# Reading a nanobody's interface with NapD

A phenylalanine just past the end of a β-strand offers a broad, nonpolar ring to any binder that approaches this face of NapD, a chaperone from Roseobacteraceae. The binder here is a nanobody. All structures and binding effects below are computed estimates, and none has been tested by experiment.

Target sequence: MNICGCLIHIAPGQEAVARAAMETTPGVEIHAESEDGRFVIVVEDTEEKFASETIVALHKLPGMLSITLSFHHFEERADDPVRPIPQHPQTARGLTHDRI

Starting nanobody: DVQLVESGGGLVQPGGSLRLSCVASGFTFSSYSMGWVRQAPGKGLEWVSEIYTDGDTNYADSVKGRFAISRDNAKNTLYLQMNRLKPEDTAVYYCARGEGPGEFKLYAGQGTQVTVSS

Numbering runs sequentially along each chain and follows no antibody scheme. That phenylalanine is target Phe71, and binder Val37, Trp47 and Phe104 initially lie against it. Binder residues 102, 104, 106 and 108 form backbone hydrogen bonds with target Phe71, Leu69, Ile67 and Leu65, like a neighboring strand in a sheet. Each variant is compared with the parent, the best design up to that point.

## The paired strand and its approach

When p.Phe104Ile is introduced, the predicted complex is tighter. Binder residue 104 keeps its backbone bond to target Leu69 and its contact with Phe71, and now also packs against Leu69. The pose shifts, bringing binder Leu106 against target Ile67. A compact, β-branched side chain may suit this strand better than a ring. This variant becomes the parent.

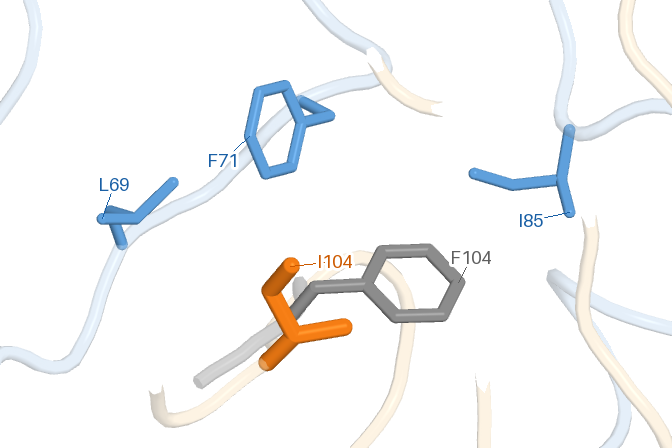
The p.Phe104Ile site, with the old side chain gray, the new one orange, and target Leu69, Phe71 and Ile85 blue. Dashes in these pictures mark polar contacts in a single prediction; some don't hold up in repeat predictions, and the text doesn't count them.

According to the prediction, p.Ser33Asp/p.Glu103Leu makes the binder better at holding the target. In CDR1, the parent's Ser33 has no stable partner, whereas Asp33 rests against target Gly94. Binder Glu103 only grazes the target strand, whereas Leu103 settles onto its Ser70. Either contact could account for the gain, and both mutations are carried forward.

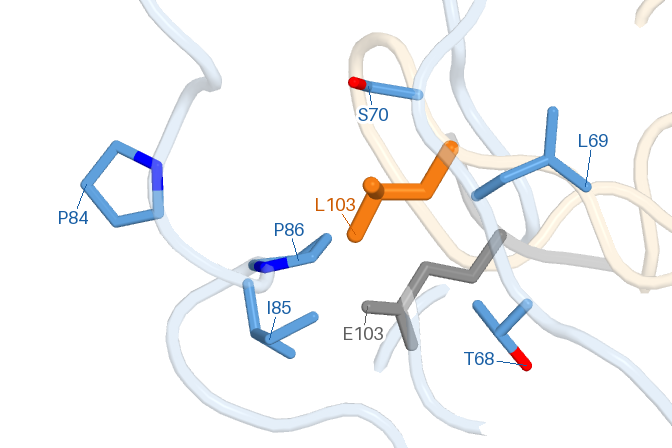
The p.Glu103Leu site with target Thr68, Leu69 and Ser70.

It would seem that p.Gly100Leu leaves predicted affinity about where it was. The glycine brushes target Pro86, Gly94 and Leu95, but the leucine finds no lasting contact, and binder Leu45 leaves target Val56. A nonpolar side chain presumably offers little without a surface to cover. The parent stays.

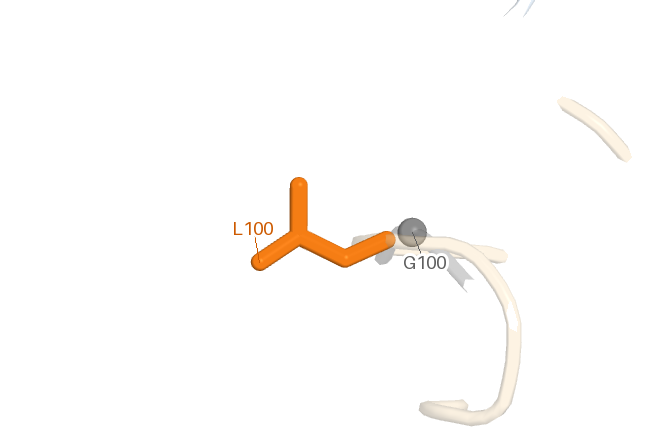
The p.Gly100Leu site, with no target residue near enough to draw.

Following p.Leu106Asn, the target is expected to be bound far worse than by the parent. Leu106 sits against target His59 and Ile67 while bonding to the Ile67 backbone. The variant yields no reliable pose, so any explanation is an inference, but a polar amide probably cannot replace leucine's nonpolar packing. Leucine is retained.

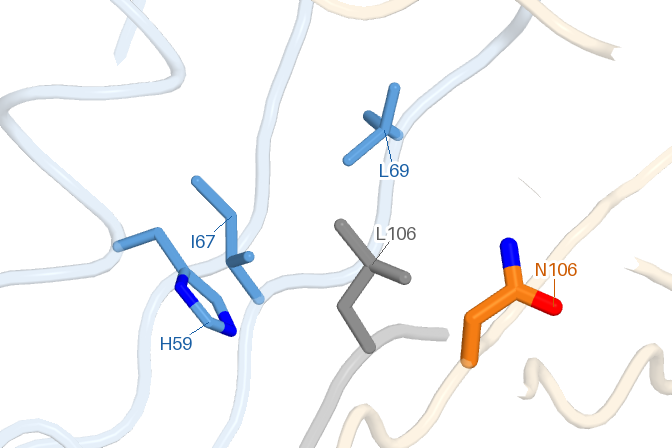
The p.Leu106Asn site with target His59, Ile67 and Leu69.

## CDR1 and the entry to the strand

When p.Ser31Thr is introduced, the modeled complex is about as tight as before. Neither side chain at this CDR1 position holds a target contact, so the extra methyl group apparently has nothing to engage. It is not adopted.

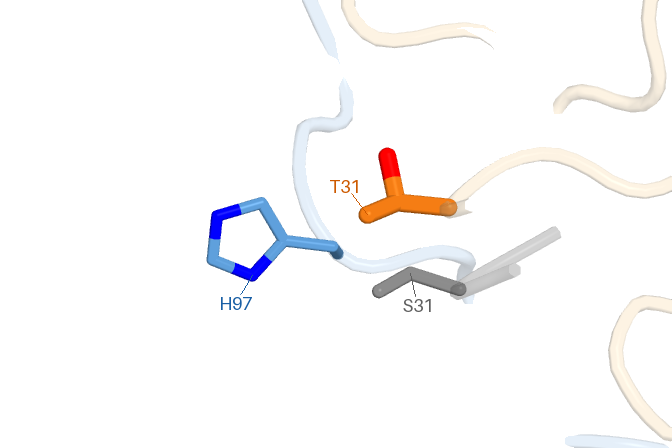
The p.Ser31Thr site with target His97.

According to the prediction, p.Gly102Phe makes the binder no better or worse at holding the target. Both residues bond to target Phe71 through the backbone, an interaction that needs no side chain, and the ring adds no steady packing. The parent keeps glycine.

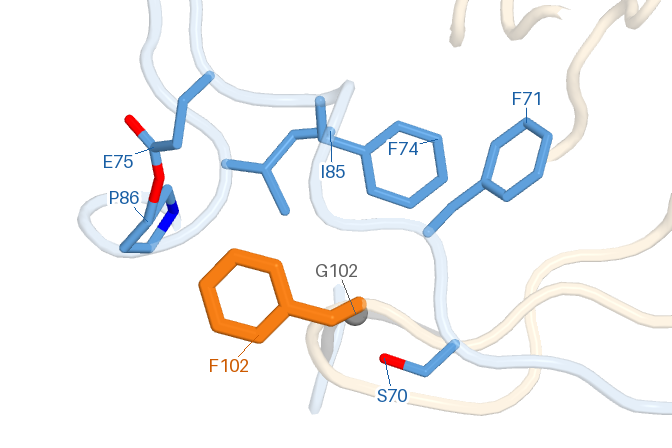
The p.Gly102Phe site with target Ser70, Phe71 and Phe74.

The double mutation p.Asp33Gly/p.Gly100Ser appears to leave predicted affinity lower. Binder residue 33 loses its contact with target Gly94, while residue 100 trades its glancing contacts for another with target Thr96. Losing the Asp33 packing is a plausible cause, but the two effects cannot be separated. Neither mutation is kept.

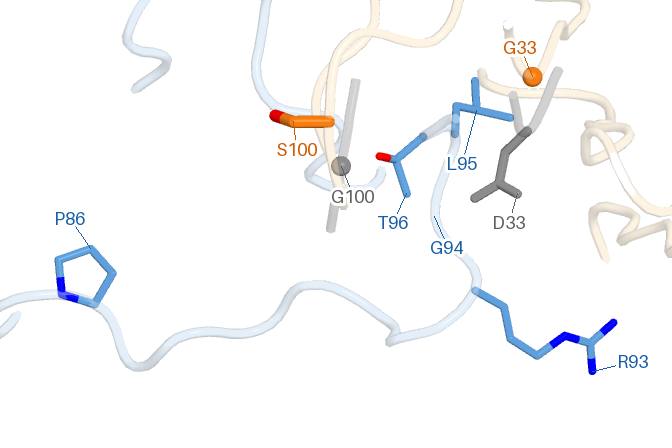
The p.Asp33Gly/p.Gly100Ser sites with target Pro86, Gly94, Leu95 and Thr96.

## The side chains along the strand

Following p.Ser31Trp/p.Ile104Ser, predicted binding is far worse than the parent's. No dependable pose emerges. Serine would remove the nonpolar bulk that Ile104 places against target Leu69 and Phe71, a likely cost. Although binder Ser31 has no steady contact, a large tryptophan there could also interfere. Both mutations are dropped.

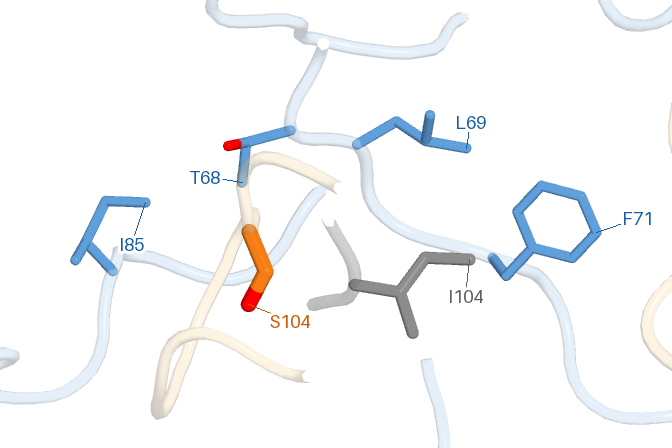
The p.Ile104Ser site with target Thr68, Leu69 and Phe71.

When p.Leu106Phe is introduced, the computed complex is far weaker. Leucine's fit against target His59 and Ile67 gives way to an uncertain pose. Since both asparagine and phenylalanine fare badly, this position seems to need the appropriate shape as well as nonpolar character. The parent stands.

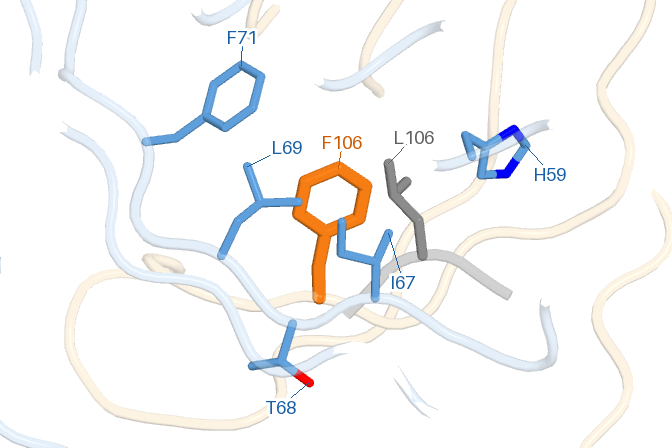
The p.Leu106Phe site with target His59, Ile67 and Leu69.

According to the prediction, p.Gly102Glu/p.Ile104Leu leaves the binder's hold about the same. Both backbone bonds survive, and Glu102 adds packing against target His72. Leu104 still meets target Phe71 but no longer packs against Leu69, and binder Leu106 loses its packing with target Ile67. Gains and losses may cancel, or each may be small. The pair is set aside.

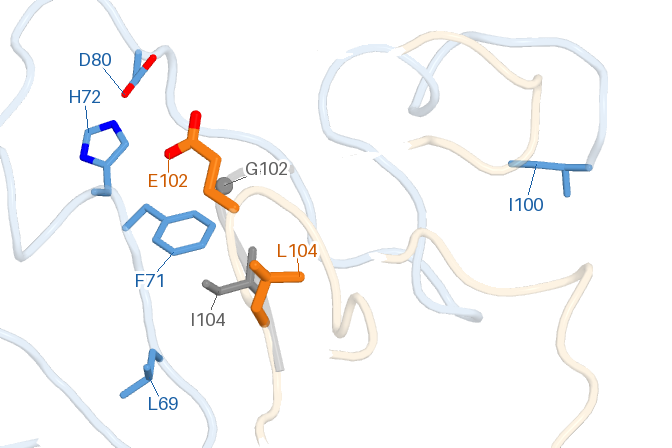
The p.Gly102Glu/p.Ile104Leu sites with target Leu69, Phe71 and His72.

It would seem that p.Gly102Phe/p.Ile104Leu leaves modeled affinity roughly where it was. Phe102 reaches target His72 as the glutamate does, and the same packing against target Leu69 and Ile67 disappears. Similar results with an acid and an aromatic ring suggest that binder position 102 is permissive. The parent is unchanged.

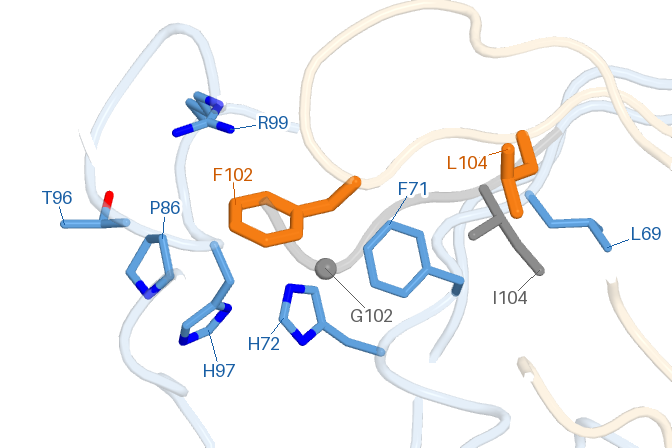
The p.Gly102Phe/p.Ile104Leu sites with target Leu69, Phe71 and His72.

Following p.Lys105Thr, the target is expected to be bound better than by the parent. Lysine lies across target Ser66 and Thr68. Threonine gives up the first contact but both packs against and hydrogen-bonds to Thr68, and in the shifted pose binder Leu106 also reaches target Leu69. The new bond and threonine's general preference for strands may both help. This variant becomes the parent.

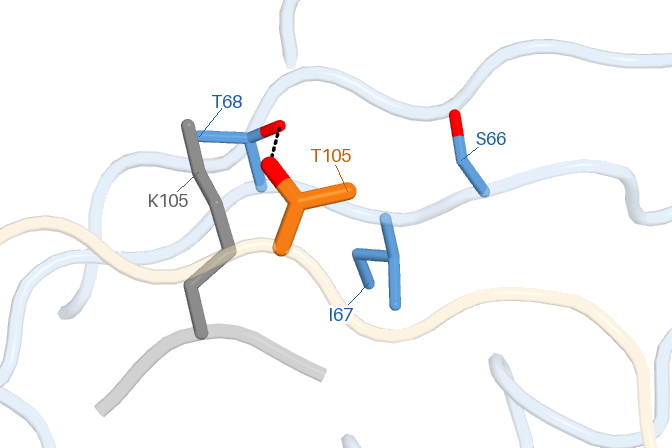
The p.Lys105Thr site with target Ser66, Ile67 and Thr68.

## CDR2 and the middle of the strand

When p.Glu50Pro is introduced, the predicted complex is weaker. Glu50, at the start of CDR2, has no stable target partner, while proline gains one in target Ile100, so the contacts do not explain the loss. Proline may strain the nanobody's own backbone. It is not kept.

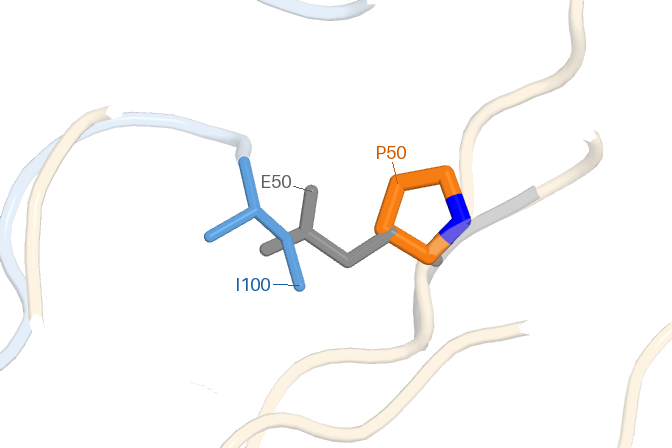
The p.Glu50Pro site with target Ile100.

According to the prediction, p.Tyr52Gln/p.Gly102Phe makes the binder neither better nor worse at holding the target. In CDR2, residue 52 swaps a faint contact with target Arg93 for one with His88. Phe102 keeps its backbone bond and meets target His72, but binder Leu45 and Leu106 lose their packing against target Val56 and Leu69, respectively, perhaps offsetting any benefit. The parent remains.

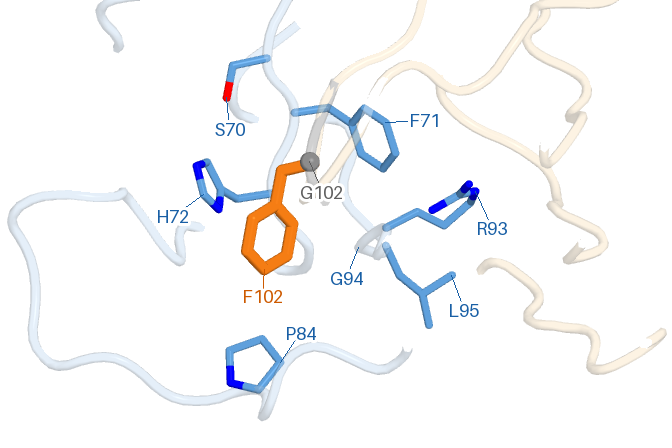
The p.Gly102Phe site with target Ser70, Phe71 and His72.

It would seem that p.Ile104Phe/p.Thr105Val leaves computed affinity far lower. The binder can no longer be placed with confidence. Valine resembles threonine in shape but lacks a hydroxyl to offer target Thr68, and phenylalanine restores the less favored ring beside target Leu69 and Phe71. Both may contribute, though the starting design does dock with Phe104. Neither is adopted.

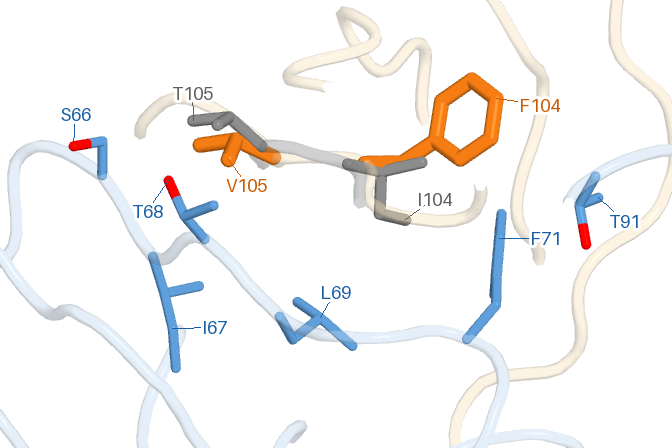
The p.Ile104Phe/p.Thr105Val sites with target Thr68, Leu69 and Phe71.

Following p.Tyr52Asp, the target is predicted to be bound about as well as by the parent. Tyrosine only skims target Arg93, and aspartate forms no steady contact despite its complementary charge. Binder Leu106 loses its packing against target Leu69 at no evident cost. Tyrosine stays.

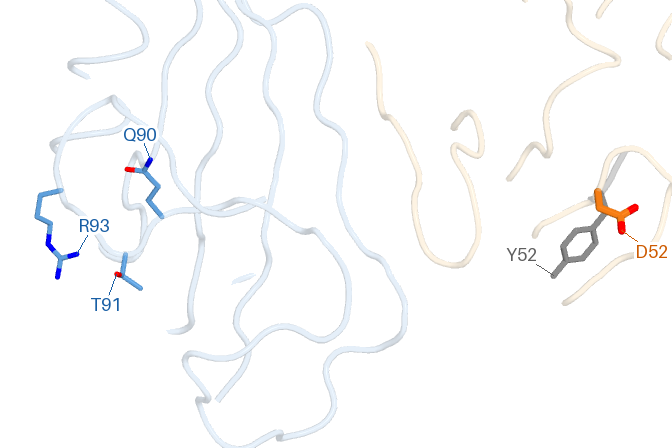
The p.Tyr52Asp site with target Gln90, Thr91 and Arg93.

## The whole interface

The best design overall carries p.Ser33Asp/p.Glu103Leu/p.Phe104Ile/p.Lys105Thr. It ranks far above the start in predicted binding, and its interface is modeled with confidence.

Final nanobody: DVQLVESGGGLVQPGGSLRLSCVASGFTFSSYDMGWVRQAPGKGLEWVSEIYTDGDTNYADSVKGRFAISRDNAKNTLYLQMNRLKPEDTAVYYCARGEGPGLITLYAGQGTQVTVSS

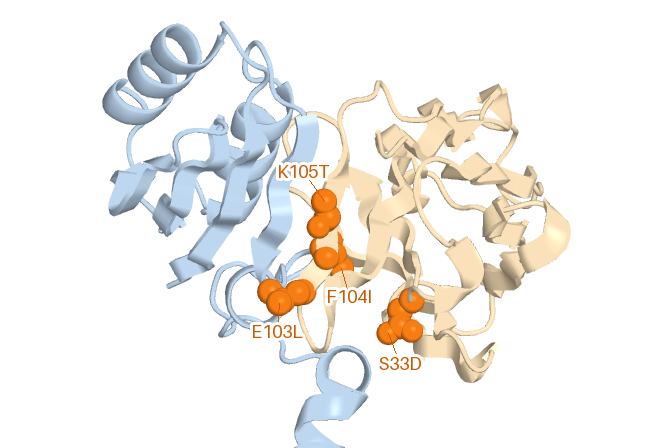
The final complex, with the target pale blue, the binder pale orange, and side chains that differ from the start as orange spheres.

The predictions favor a binder whose backbone pairs with NapD from Leu65 to Phe71. Around that pairing, binder Gln39 and Leu45 cover target Val56, binder Trp47 meets target Phe71, binder Tyr94 and Tyr107 engage target His59, and binder Asp56 forms a salt bridge with target Arg93.

Along the binder's strand, they favor an aliphatic residue such as isoleucine at 104 against target Leu69 and Phe71, threonine at 105 to bond with target Thr68, and leucine at 106 against target His59, Ile67 and Leu69. Binder Asp33 and Leu103 are favored as a pair, while the substitutions tried at 52 and 102 bring no net gain. The changes to avoid are asparagine or phenylalanine at 106, proline at 50, and combinations that strip the side chain from 33, put a small polar residue at 104, or join a ring at 104 with loss of the hydroxyl at 105.